User: The target is azurin from Verrucomicrobiota, possibly one domain of the full protein, and the binder is a 125-residue nanobody.

Target sequence: MKKFLLTTAVVALTTGISVADTKADAAKADVKVTITGNDQMKYDKGEIEAKAGQTIAITFKNIGALPKEAMGHNVVILKPGSDIVKFAIGGVANKAGDYLPLDPALAALVVAKTKILGPKEEETIVFKAGAAGDYPFLCTFPGHFGIMKGVLKVK

Starting nanobody: QVQLQESGGGLVQPGSSLRLSCAASGFDFEKHNMHWVRQAPGKGPEWVSIIFGLGGTTNYATSVKGRFSISRDNPSKTLYLQMNSLRPEDSAVYYCARPNPDAESDDIFDIFGYRGQGTQVTVSS

Where on the target does it sit?

Expert: The structures and binding changes here all come from computer prediction, with nothing measured at the bench. The target site is mostly loops, including Asp39 to Lys42, Leu66, Met71, Lys95, Tyr99 and the stretch around Pro142, with helices supplying residues such as Glu69 and Ala70. Numbering is sequential along each chain, not by an antibody scheme.

User: Binder Ile111, in CDR3, rests against target Asp39 and Gln40. Does p.Ile111Phe weaken or strengthen the association?

Expert: It is predicted to weaken it, so the starting design stays. The mutant cannot be placed reliably on the target, which leaves its contacts unknown. An aromatic ring may be too bulky beside this loop.

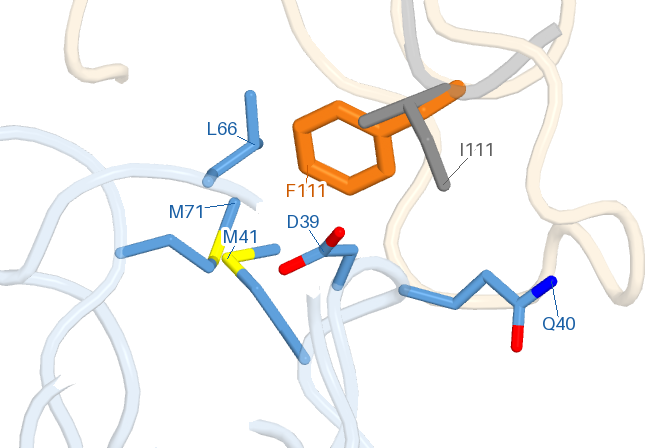
The p.Ile111Phe mutant is laid onto the earlier pose, with the old side chain gray, the new one orange, and target Asp39, Gln40, Met41, Leu66 and Met71 blue. Only one of the repeated predictions is pictured each time, with dashes for its possible hydrogen bonds; only those that persist from model to model count as bonds in the text.

User: Binder Phe52, in CDR2, lies against target Tyr99, Phe141 and Pro142. Is p.Phe52Val expected to keep, gain or lose binding?

Expert: It is expected to lose binding, and Phe52 stays. No dependable pose emerges, but valine is probably too short to replace a ring among these aromatic and proline side chains.

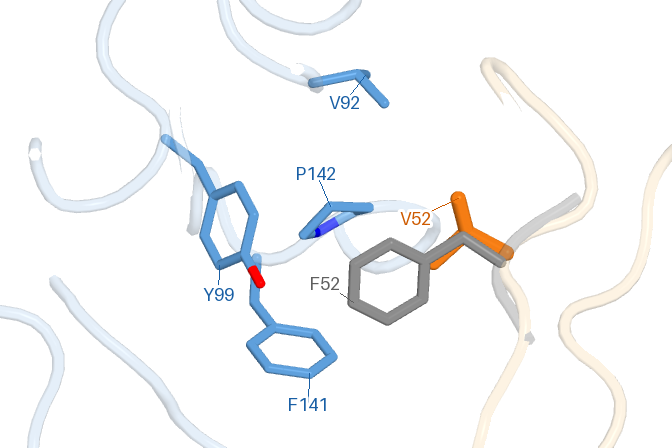
The p.Phe52Val substitution is shown with target Val92, Tyr99, Phe141 and Pro142.

User: Binder Phe109, in CDR3, has no consistent contact with the target. Up, down or flat: how does p.Phe109Leu affect binding?

Expert: Up, in the prediction, making this the best design so far. Leucine has no consistent target contact either, so the contacts do not explain the gain.

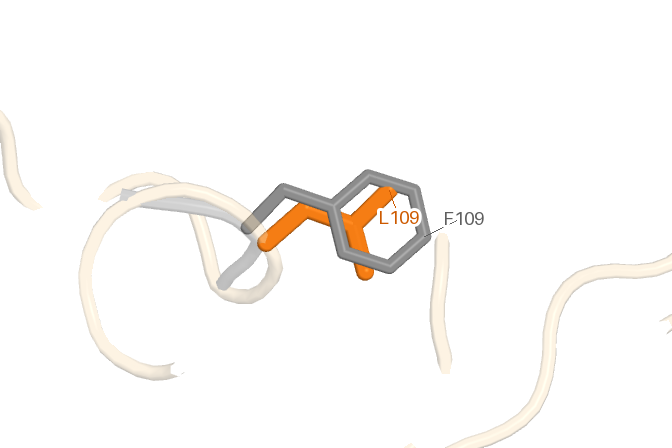
The p.Phe109Leu substitution is shown with no target residue near enough to draw.

User: Binder Pro99, in CDR3, touches target Met71. Can I order p.Pro99Ile without worrying about losing binding?

Expert: Going by the prediction, yes: binding should improve, and Ile99 is carried forward with Leu109. Isoleucine touches the same Met71. Its branched hydrocarbon may fit the methionine more closely, or removing proline may relax the backbone.

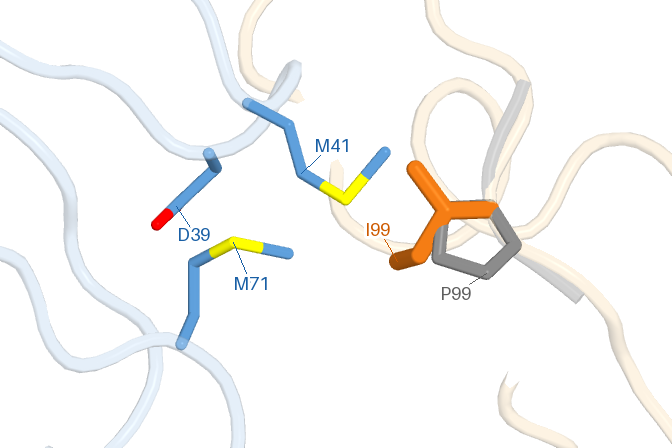
The p.Pro99Ile substitution appears beside target Asp39, Met41 and Met71.

User: Binder Phe52 still meets target Tyr99, Phe141 and Pro142. Can p.Phe52Pro out-bind the best design so far?

Expert: No, its predicted binding falls far short, and the model settles on no trustworthy pose. Proline lacks the reach of phenylalanine and may also distort the CDR2 backbone.

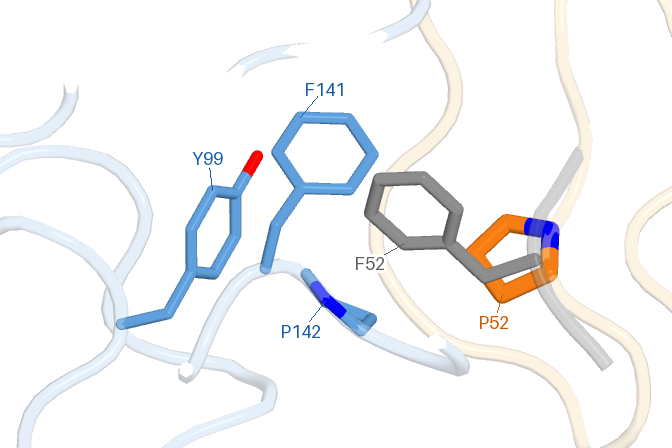
The p.Phe52Pro mutant is laid onto the earlier pose beside target Tyr99, Phe141 and Pro142.

User: Binder Asn59, in CDR2, rests on target Glu69 and hydrogen bonds to its backbone and to target Lys95. Does p.Asn59Lys weaken or strengthen the association?

Expert: It greatly weakens the modelled association, so Asn59 stays. Lysine still touches Glu69, but the hydrogen bonds disappear. Its charged tip cannot accept a bond from Lys95, and its length probably spoils the geometry toward the backbone.

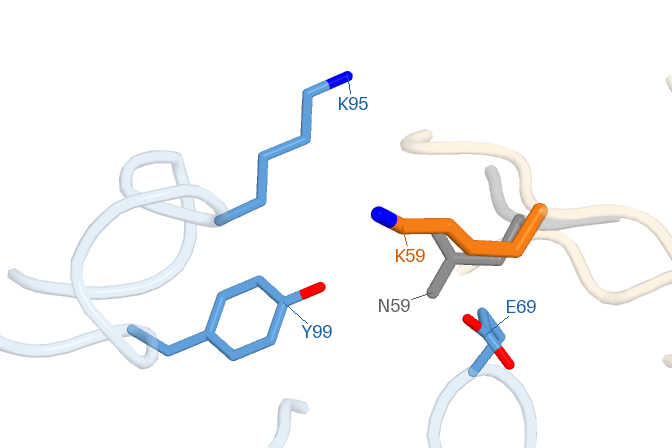
The p.Asn59Lys substitution is shown with target Glu69, Lys95 and Tyr99.

User: With p.Phe52Met, a flexible chain replaces the binder's ring against target Tyr99, Phe141 and Pro142. Should it keep, gain or lose binding?

Expert: It is predicted to lose a great deal. Methionine reaches Phe141 and Pro142 but not Tyr99, which suggests that being large and hydrophobic is insufficient here without a flat aromatic face.

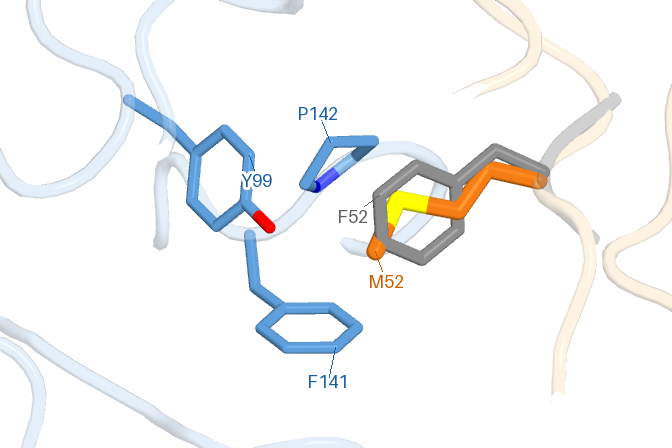
The p.Phe52Met substitution appears with target Tyr99, Phe141 and Pro142.

User: And p.Phe52Ala, which removes the binder's ring from that same patch: up, down or flat?

Expert: Far down, as computed. Alanine retains only target Pro142. Elsewhere, binder Leu54 gains contact with target Phe145, and binder Thr57 meets Pro142 and hydrogen bonds to the backbone of target Val92, while binder Pro101 loses target Ile147. The interface seems to shift around the gap without making up for it.

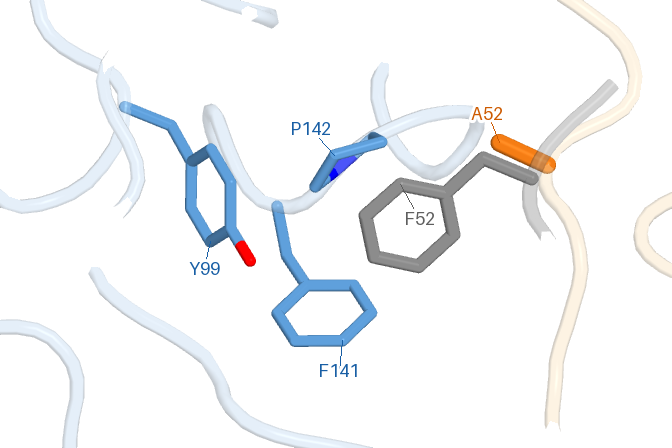
The p.Phe52Ala substitution is shown beside target Tyr99, Phe141 and Pro142.

User: Binder Ile111 sits against target Asp39 and Gln40. Can I order p.Ile111Leu without risking binding?

Expert: Yes, predicted binding holds about steady, though the best design so far keeps Ile111. Leucine preserves those contacts and adds target Leu66 with no clear benefit. An aliphatic side chain of the same size appears to be tolerated.

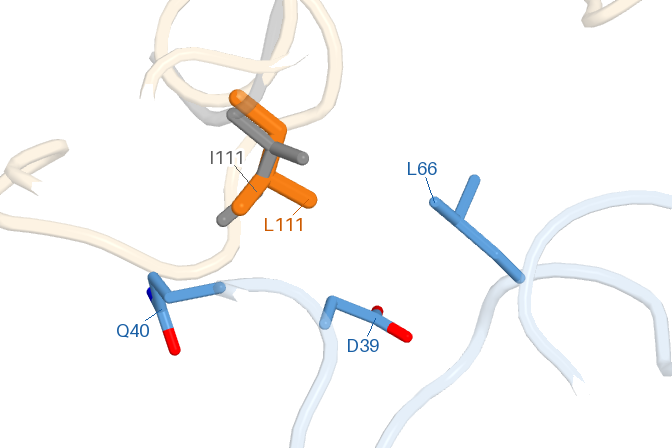
The p.Ile111Leu substitution appears with target Asp39, Gln40 and Leu66.

User: With p.Phe52Ile, a branched chain replaces the binder's ring on target Tyr99, Phe141 and Pro142. Can it out-bind the best design so far?

Expert: No, it is predicted to fall far short. Only the Pro142 contact survives. Isoleucine carries its bulk close to the backbone and probably cannot extend to the target's aromatic rings.

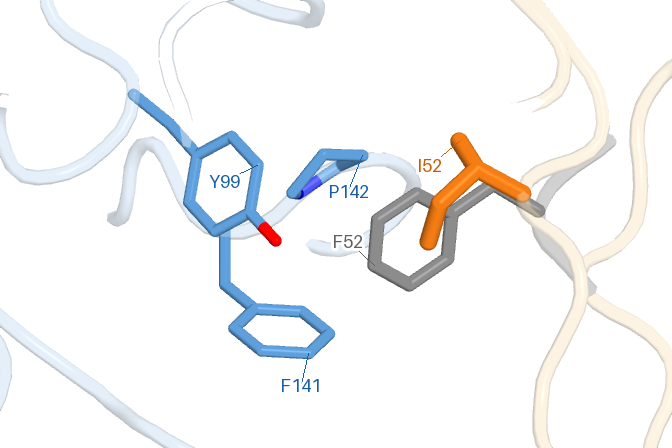
The p.Phe52Ile substitution is shown with target Tyr99, Phe141 and Pro142.

User: Binder Asn59 hydrogen bonds to the target's Glu69 backbone and Lys95. Does p.Asn59Phe weaken or strengthen the association?

Expert: It weakens it sharply in the prediction. The pose is too uncertain to read contacts from, but a phenyl ring cannot make asparagine's hydrogen bonds and probably suits this polar spot poorly.

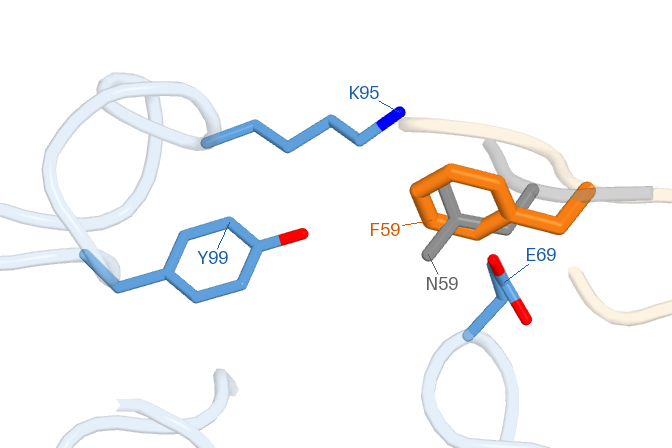
The p.Asn59Phe substitution appears beside target Glu69, Lys95 and Tyr99.

User: What about p.Asn59Arg, replacing that same link to target Glu69 and Lys95? Is it likely to keep, gain or lose binding?

Expert: A large loss is predicted. Arginine touches Glu69 and Lys95 and hydrogen bonds to target Tyr99, but the original hydrogen bonds are gone. Its positive charge also lies near that of Lys95, so repulsion may add to the cost.

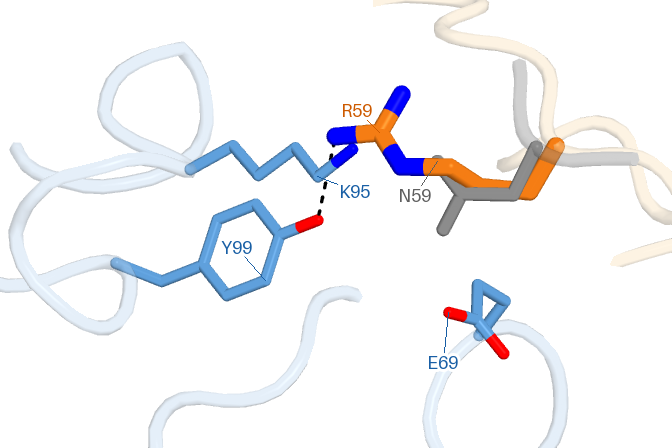
The p.Asn59Arg substitution is shown with target Glu69, Lys95 and Tyr99.

User: Binder Ile99 leans on target Met71. Up, down or flat for p.Ile99Asp?

Expert: Predicted binding goes down, so Ile99 stays. Aspartate loses Met71 and only grazes target Met41, and the salt bridge from binder Asp102 to target Lys42 disappears. A carboxylate is probably unwelcome among methionines, which offer little to replace the water it must shed.

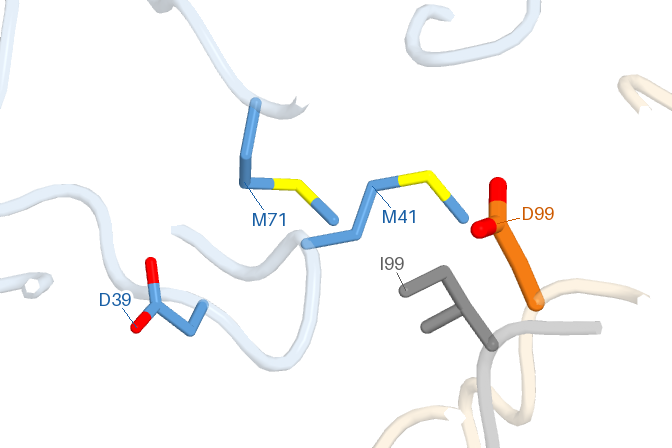
The p.Ile99Asp substitution appears with target Asp39, Met41 and Met71.

User: Binder Pro101, in CDR3, touches target Ile147, and its backbone hydrogen bonds to target Lys42. Can I order p.Pro101Asn without fear of losing binding?

Expert: Yes, binding is expected to improve, and this mutant becomes the best design so far. Asparagine keeps those interactions and adds a hydrogen bond to the backbone of target Gln40. That bond, which proline's side chain cannot make, plausibly explains the gain.

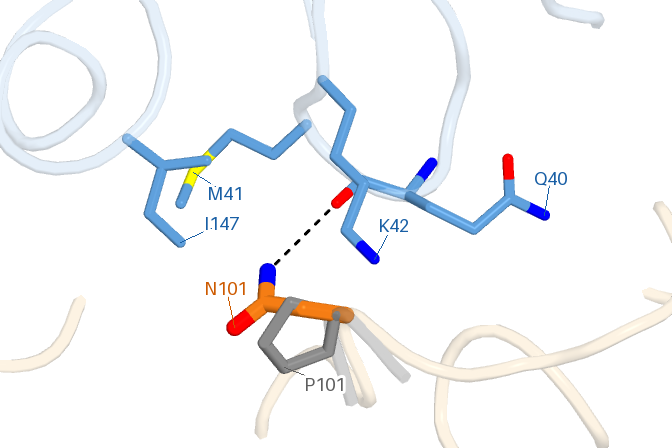
The p.Pro101Asn substitution is shown with target Gln40, Met41, Lys42 and Ile147.

User: With Asn101 in place, binder Phe52 still contacts target Tyr99, Phe141 and Pro142. Can p.Phe52Ala on this background out-bind the best design so far?

Expert: No, it again falls far short in the prediction. Alanine scarcely reaches Pro142. Binder Ile50 now meets Phe141 and binder Thr57 meets Tyr99 and Pro142, but these neighbours apparently cannot stand in for the ring.

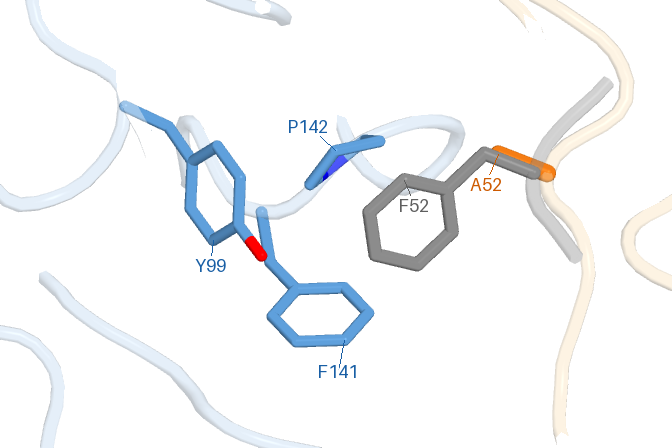
The p.Phe52Ala substitution appears with target Tyr99, Phe141 and Pro142.

User: Binder Thr57, in CDR2, only brushes target Val92, Ala93 and Lys95. Does p.Thr57Gly weaken or strengthen the association?

Expert: It strengthens the predicted association and is carried forward. Glycine makes no lasting target contact itself, but binder Leu54 now settles against Ile89 and Val92 in a target helix. Less bulk or more backbone freedom may let CDR2 approach that hydrophobic surface.

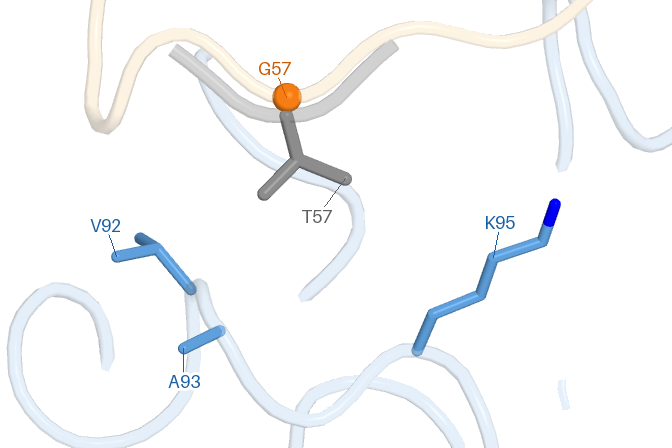
The p.Thr57Gly substitution is shown beside target Val92, Ala93 and Lys95.

User: Binder Ile111 remains against target Asp39 and Gln40. Is p.Ile111Tyr expected to keep, gain or lose binding?

Expert: It is expected to lose heavily, so Ile111 stays. Tyrosine touches the same residues, so the contacts alone give no explanation. Taken with phenylalanine and leucine, it suggests that this position accommodates aliphatic chains better than aromatic rings.

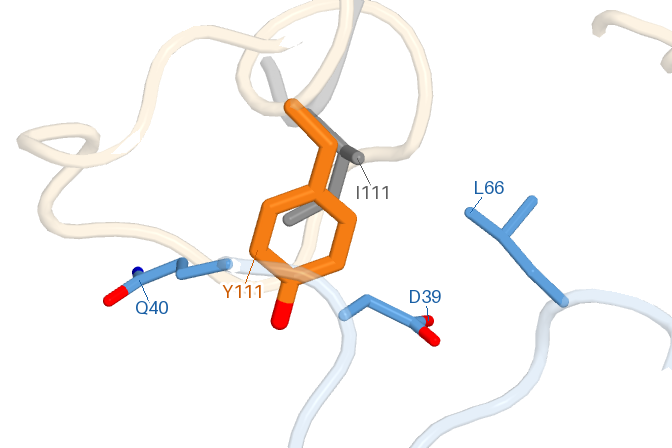
The p.Ile111Tyr substitution appears with target Asp39, Gln40 and Leu66.

User: Binder Ser105, in CDR3, hydrogen bonds through its backbone to target Gln40. Up, down or flat for p.Ser105Gly?

Expert: About flat, as modelled, and Ser105 is retained. Glycine makes the same backbone bond, so the serine side chain seems to contribute little.

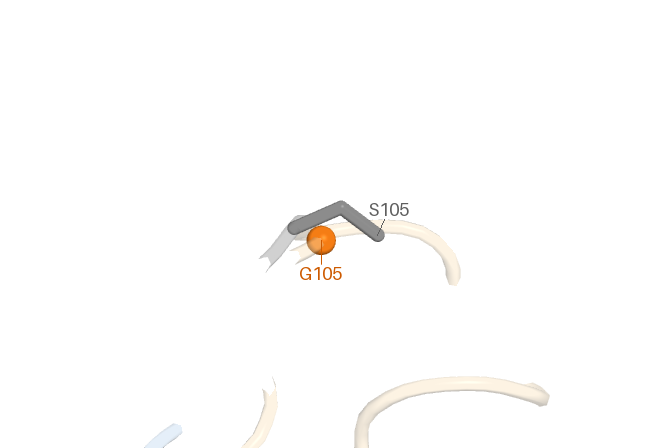
The p.Ser105Gly substitution is shown with no target residue close enough to draw.

User: Which design comes out best overall?

Expert: The one carrying p.Thr57Gly + p.Pro99Ile + p.Pro101Asn + p.Phe109Leu. Its predicted binding is far better than that of the starting nanobody, and its interface is modelled with confidence.

Its sequence is: QVQLQESGGGLVQPGSSLRLSCAASGFDFEKHNMHWVRQAPGKGPEWVSIIFGLGGGTNYATSVKGRFSISRDNPSKTLYLQMNSLRPEDSAVYYCARINNDAESDDILDIFGYRGQGTQVTVSS

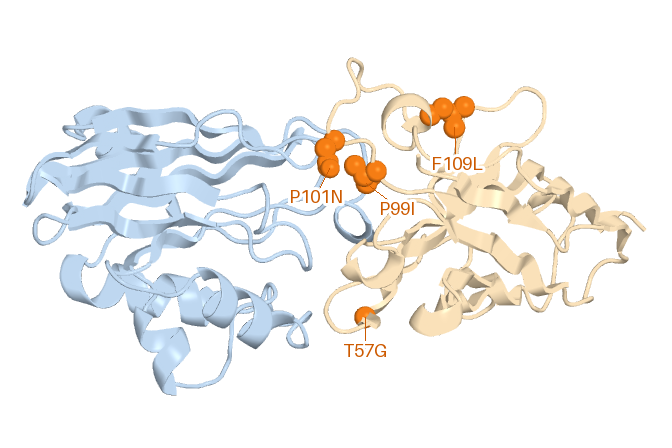
The whole final complex is shown with the target pale blue, the binder pale orange, and side chains that differ from the start as orange spheres.

User: What does this target want from a binder?

Expert: In CDR2, the predictions favor phenylalanine at 52 against target Tyr99, Phe141 and Pro142, and asparagine at 59, whose short, neutral amide links the target's Glu69 backbone and Lys95. Every replacement tried at either position lowers predicted binding. Glycine is favored at 57, apparently because it lets binder Leu54 reach target Ile89 and Val92.

In CDR3, they favor hydrophobic isoleucine at 99 against target Met71, asparagine at 101 bonding to the target's Gln40 backbone, and isoleucine or leucine at 111. Leucine is preferred to phenylalanine at 109 for no evident reason, while 105 accepts serine or glycine.

Other modelled contacts are untested by substitution. Binder Asn33 bonds to the backbone of target Pro142, binder Trp47 covers target Glu69 and Ala70, binder Asp102 pairs with target Lys42, and binder Ile108 and Phe112 rest on target Leu66.

On the binder, the predictions argue against giving up the aromatic ring at 52, placing bulky or positive side chains at 59, putting a negative charge at 99, and using aromatic rings at 111.